Mutating a nanobody against an AsnC family regulator

The target was an AsnC family transcriptional regulator from Rhodobacterales, possibly a single domain of it. Its binding site spanned a helical face, a loop and neighboring strands.

Target sequence: MTTCVFVQIRCTPGTTYAVAEEIALREIHSELYSTSGEYDLLVKLYVPEGQDVGHFINEHMTGIKGLERTLTTLTFKAF

Starting nanobody: QVQLQESGGGLVQAGGSLRLTCALSERIGNFYELGWFRQPPGKEREFVASLRVYSGKTHYTDSVKGRFTISRDNAENTLYLQMNSLKTEDTAVYYCAARLLFGRNRPGQYDYWGQGTQVTVSS

Predicted starting complex, target first:
Amino acid sequence: MTTCVFVQIRCTPGTTYAVAEEIALREIHSELYSTSGEYDLLVKLYVPEGQDVGHFINEHMTGIKGLERTLTTLTFKAF
Amino acid sequence: QVQLQESGGGLVQAGGSLRLTCALSERIGNFYELGWFRQPPGKEREFVASLRVYSGKTHYTDSVKGRFTISRDNAENTLYLQMNSLKTEDTAVYYCAARLLFGRNRPGQYDYWGQGTQVTVSS
């Protein structure tokens, strides 16, 4: 079973849509949204069974210009 | 619903030029990649050119490089394909297509397609 994970991304001012484009080109996400508040983007993604979630996210987010930090939220159960 | 509509096709002699226009029903900024594809008679649809909306990067299939130019006008929500030095092998139905930036991902696919415009190049 794949693990559903949400990643919030804070971007350097003025770069949010370029960061979003790079995420979309890498096809990291199942869903991608712009958000208000402390973070600028919300990514829903699935980590393949047997993979380390932290490693997976770091590997796929490396080198995205304008990405300042991330906050990863694991999910355990959908109600 | 997003709609794409091509125009500007027609009959032209080899060596001539045409400019295709693709009108989008939404702002170009809602997309991250715009593209042109073509379907020659009796063949499968093939990639022609693409434009990345935010980085500005363009890509072309080898057979059109140097002859075709993809561009856009954000204010008019319009994508263009300038086709110069046309050859008979450029004869095809040309389609514009777009990939939506936000929402649900469709891996490896363009989300929206136009109905196509016929380009016929005669010798």

All structures and binding effects here are model predictions, and experiments might show otherwise. Numbering runs sequentially along each chain, without an antibody scheme, and every mutation was made in the nanobody.

The first step, Y54->W in CDR2, produced essentially unaltered predicted binding. Both rings lay against target Y17 and E21, and the backbone hydrogen bond to E21 persisted. The larger ring apparently added little, so tyrosine stayed.

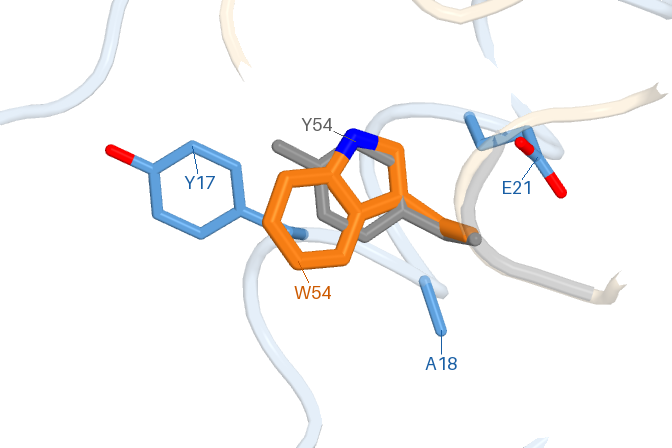
Y54->W beside target Y17, A18 and E21, with the old side chain gray, the new one orange and target residues blue. Only one of the repeated predictions is pictured each time, with dashes for its possible hydrogen bonds; the text counts only contacts that most of the models share.

G103->K in CDR3 was likely a major setback. Glycine had formed a backbone-to-backbone hydrogen bond with target strand residue L32, whereas the lysine variant could not be placed reliably. Such a close approach may leave little room for a side chain.

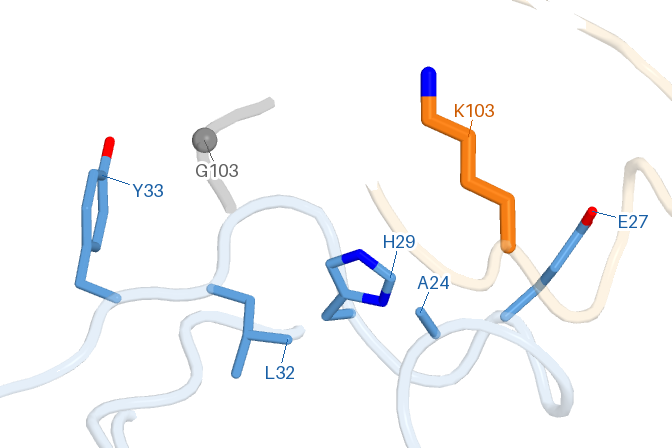
G103->K overlaid on the earlier pose, near target H29, L32 and Y33.

Introduced together in CDR3, L101->F and P107->I badly impaired predicted binding. Leucine had rested against target Y17 and A20, while proline only grazed E27. No dependable pose emerged, and the blame could not be divided.

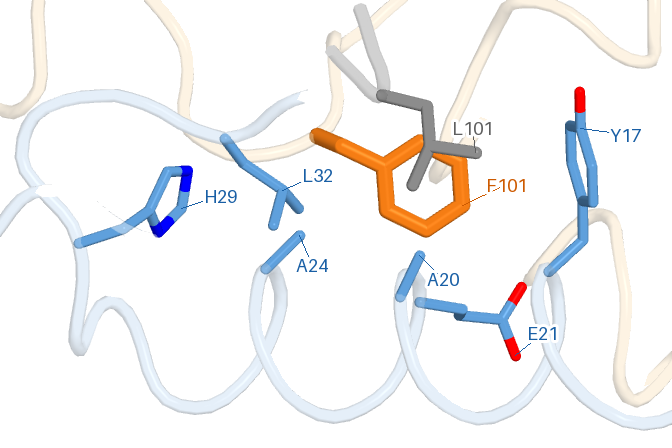
L101->F overlaid on the earlier pose, near target Y17, A20 and A24.

What P107->R produced was tighter predicted binding. Where proline had brushed target E27, arginine hydrogen bonded to that residue's backbone. A long, flexible donor plausibly suited this acidic loop, and the variant became the running best.

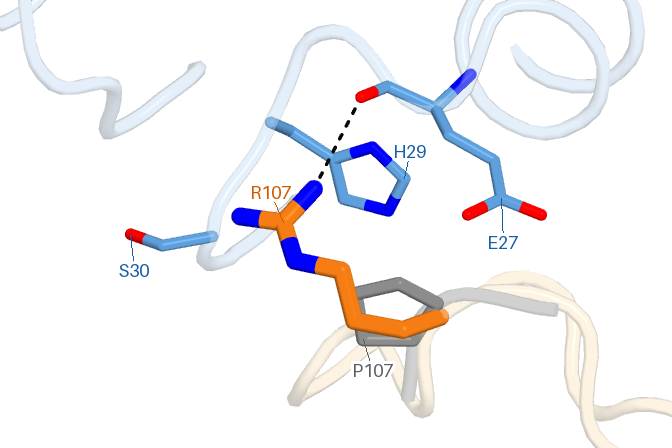
P107->R beside target E27, H29 and S30.

S55->D in CDR2 with F102->Y in CDR3 was likely a severe setback, leaving no trustworthy pose. Serine had hydrogen bonded to target E21, and phenylalanine had nestled among target Y17, A20, L32, Y33, S34 and L41. An acid facing glutamate could be costly, as could a hydroxyl in a largely hydrophobic pocket, but neither was tested alone.

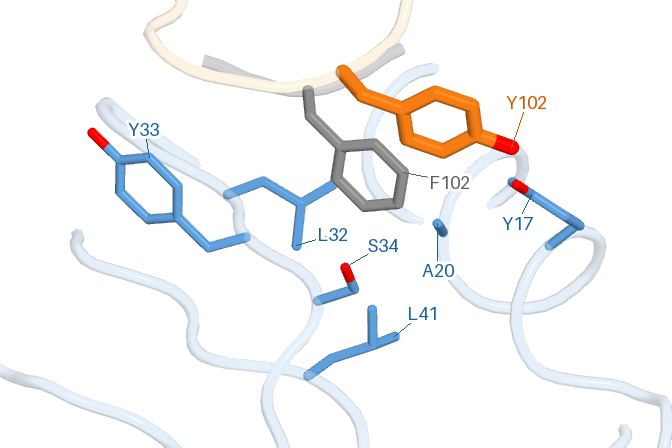
F102->Y among target Y17, A20, L32, Y33, S34 and L41.

Placed in CDR1, Y32->R impaired predicted binding. Tyrosine had covered target E21, A24 and L25, while arginine kept only A24, adding a hydrogen bond to its backbone. At target E27, nanobody N105 gained a hydrogen bond and G108 lost one. The new polar contacts seemingly could not repay the lost packing.

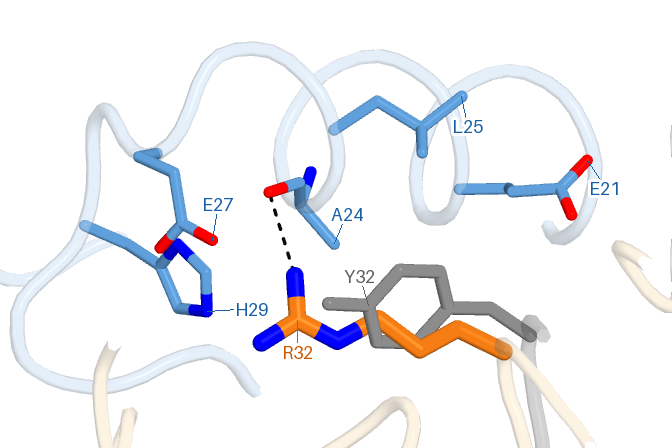
Y32->R beside target E21, A24 and L25.

R52->G in CDR2 produced weaker predicted binding. Arginine had leaned on target L25, whereas glycine merely skimmed E21. Removing the side chain probably left the leucine less well covered.

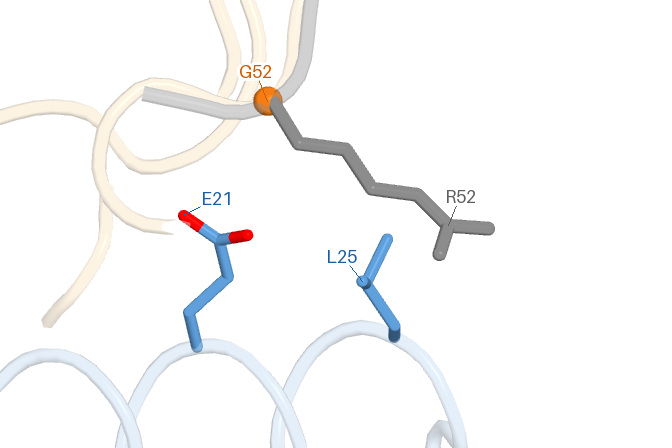
R52->G beside target E21 and L25.

F102->I with G103->D was likely a large step backward. The pair replaced both the ring in the target's pocket and the glycine bonded to target L32, and the resulting pose was too uncertain to read. Either change could have been responsible.

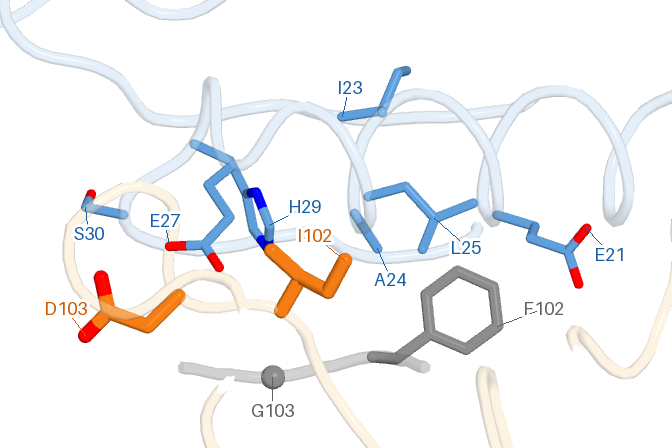
F102->I and G103->D overlaid on the earlier pose, near target A24, E27 and H29.

When introduced into the running best, Y54->D sharply impaired predicted binding. Tyrosine had lain along target Y17, A18 and E21, but the aspartate variant found no credible placement. Trading a broad ring for a negative charge near E21 probably cost packing and added repulsion.

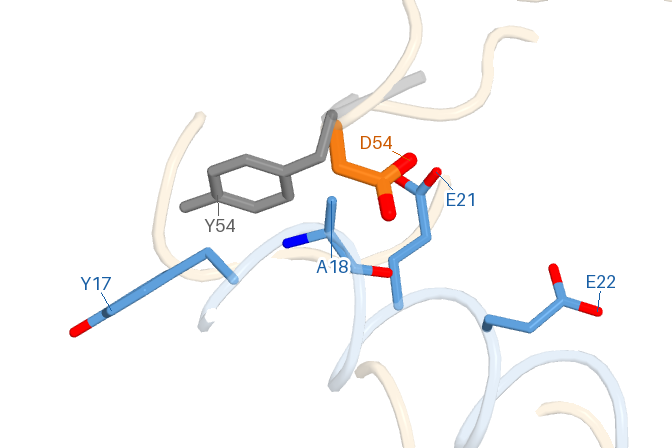
Y54->D overlaid on the earlier pose, near target Y17, A18, E21 and E22.

What V53->L and Y54->H produced together in CDR2 was weaker predicted binding. Position 53 lost its backbone hydrogen bond to target E21. Histidine kept tyrosine's contacts with target Y17 and E21 but no longer reached A18. Both losses may have contributed.

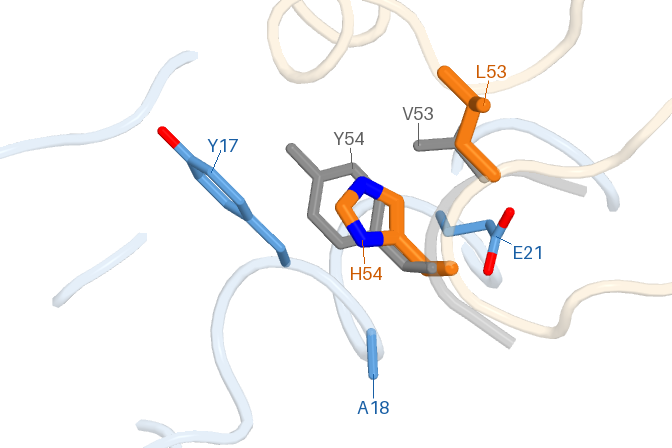
V53->L and Y54->H beside target Y17, A18 and E21.

S55->P was likely a serious setback. Serine had engaged target E21 through backbone and side chain, but proline, with neither an amide hydrogen nor a hydroxyl, made no lasting contact. Nanobody V53 and Y54 also lost their backbone bonds to E21, and Y54 left target Y17. A new salt bridge from nanobody R107 to target E27 evidently could not compensate.

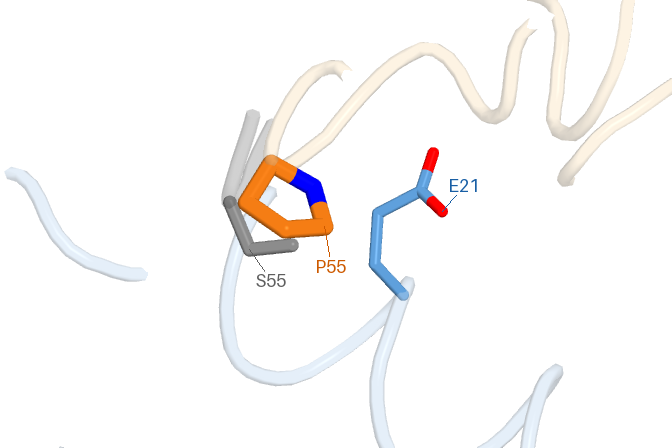
S55->P beside target E21.

Introduced into CDR2, R52->T improved predicted binding and became the running best. Threonine touched target L25 just as arginine had, so the contacts did not explain the gain. Given the glycine result, a compact side chain that still reaches L25 may be what suits this position.

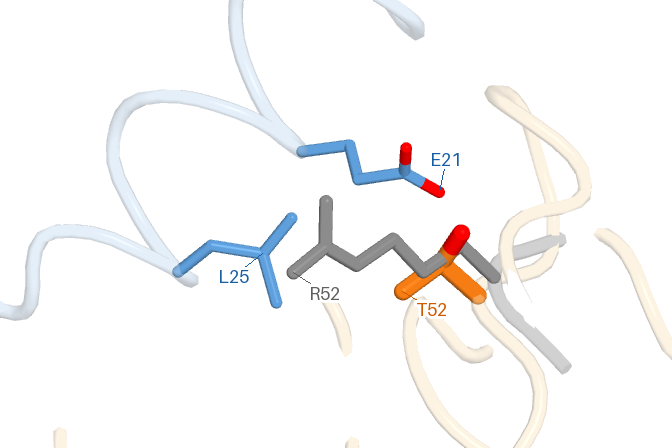
R52->T beside target E21 and L25.

F31->D in CDR1 produced much weaker predicted binding. Phenylalanine had made no persistent target contact, and aspartate only grazed target Y17, but their neighbors shifted. Nanobody N30 met Y17 and T52 engaged target E21, while nanobody Y32 lost its hold on E21, A24 and L25. Phenylalanine may have been supporting the loop's shape.

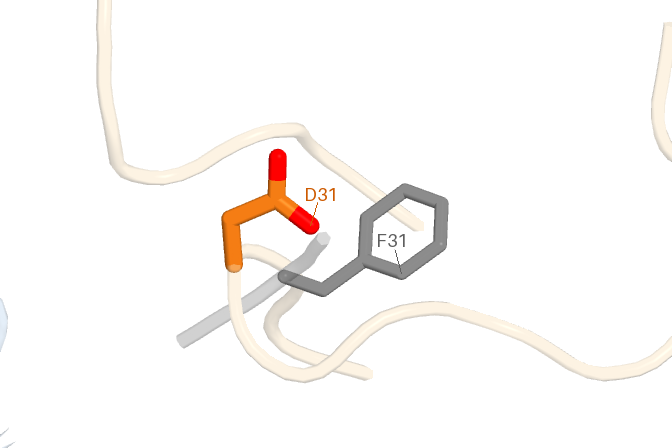
F31->D, with no target residue close enough to draw.

Q109->K in CDR3 was likely a wash. Neither residue made sustained contact with the target, so the added charge presumably had no partner. Glutamine stayed.

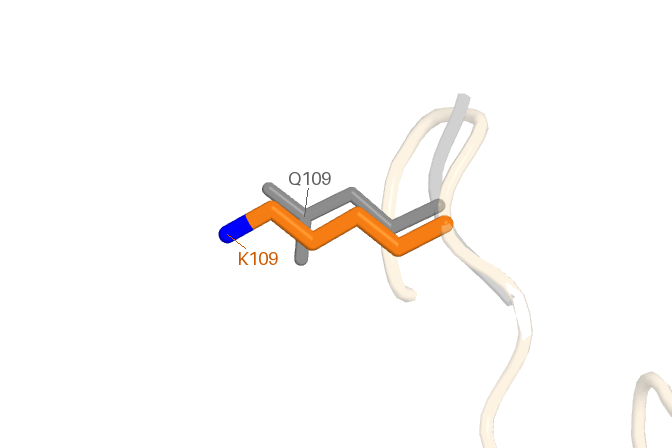
Q109->K, with no target residue close enough to draw.

When introduced into this binder, G103->H greatly impaired predicted binding. Glycine's backbone pairing with target L32 gave way to an unreliable pose, suggesting that a ring fitted here no better than lysine's chain.

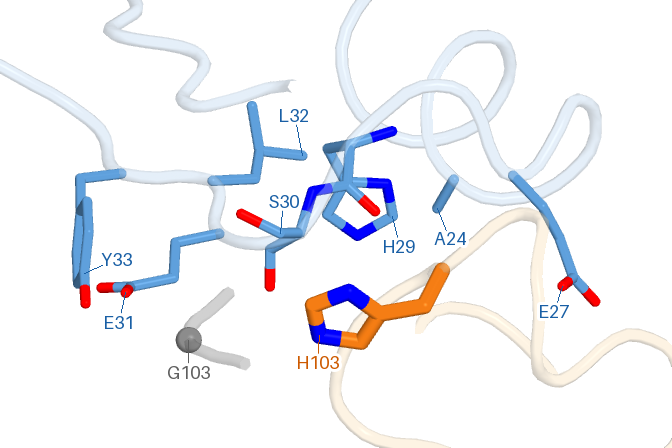
G103->H overlaid on the earlier pose, near target E31, L32 and Y33.

What G103->A produced was weaker predicted binding. Alanine lost the hydrogen bond to target L32 and only skimmed the stretch from H29 to L32, although nanobody R104 gained a salt bridge with target E31. Even a methyl group seemed enough to disturb the backbone pairing.

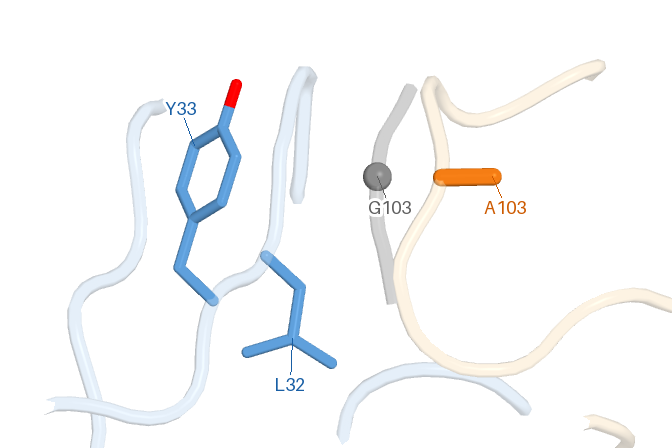
G103->A beside target L32 and Y33.

G103->I was likely a heavy setback. With isoleucine replacing the glycine that met target L32, no convincing pose formed. Charged, aromatic and aliphatic replacements had all fared poorly, pointing to limited space or a backbone shape that favors glycine.

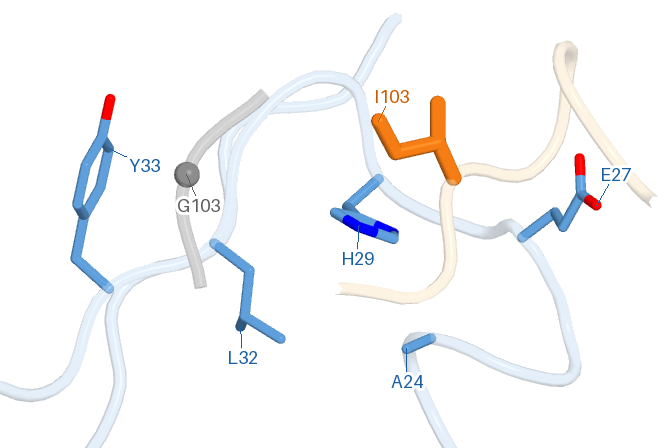
G103->I overlaid on the earlier pose, near target H29, L32 and Y33.

Introduced together, Y32->R and N105->G strongly impaired predicted binding and left the pose unresolved. Tyrosine had covered the target helix, and asparagine in CDR3 had lain against target H29 and S30, hydrogen bonding to their backbones. Y32->R alone had hurt less, hinting that asparagine mattered, though that was on an earlier running best.

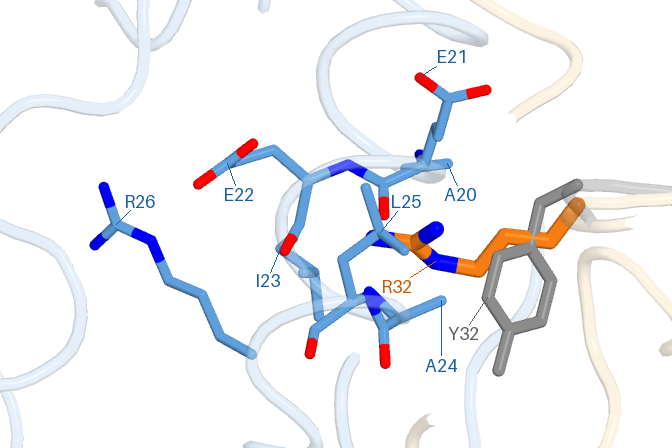
Y32->R overlaid on the earlier pose, near target E21, A24 and L25.

F31->D with E33->I in CDR1 produced tighter predicted binding and was kept. Aspartate again only grazed target Y17, and nanobody Y32 again left the helix. This time, isoleucine settled against target L25, which glutamate had hardly reached. Nanobody N30 met Y17, T52 met target E21, and Y54 hydrogen bonded to the backbone of target G14.

Since F31->D alone had hurt the same running best, E33->I made the difference, probably by restoring hydrophobic cover to L25. Whether it would help without F31->D went untested.

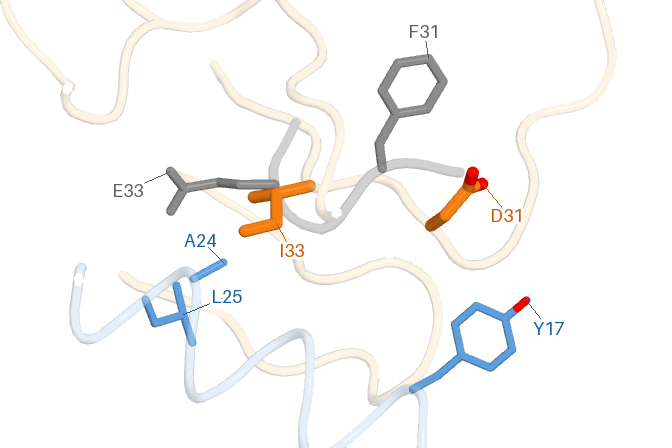
F31->D and E33->I near target Y17, A24 and L25.

That variant was the best overall, carrying F31->D, E33->I, R52->T and P107->R. Its modelled interface was confident, and it was predicted to bind far better than the start.

Final nanobody: QVQLQESGGGLVQAGGSLRLTCALSERIGNDYILGWFRQPPGKEREFVASLTVYSGKTHYTDSVKGRFTISRDNAENTLYLQMNSLKTEDTAVYYCAARLLFGRNRRGQYDYWGQGTQVTVSS

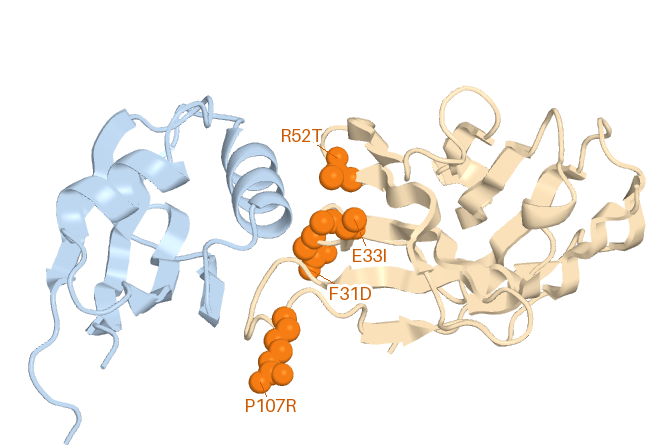
The final complex, with the target pale blue, the nanobody pale orange and the changed side chains as orange spheres.

On the target's helix, the predictions favored covering L25 with compact side chains such as nanobody I33 and T52. They favored a large aromatic at nanobody position 54 against target Y17, and serine at 55 to hydrogen bond with target E21. Nanobody K57 and R99 supplied salt bridges to target E22 and E27, though neither was varied.

In CDR3, they favored glycine at 103 for backbone pairing with target L32, and arginine over proline at 107. Nanobody L101 on the helix, F102 in the pocket and N105 along target H29 and S30 also carried the interface, but were only ever changed in pairs. The predictions argued against any tested side chain at 103, aspartate at 54, proline at 55, glycine at 52, and moving nanobody Y32 off the helix without another residue to cover target L25.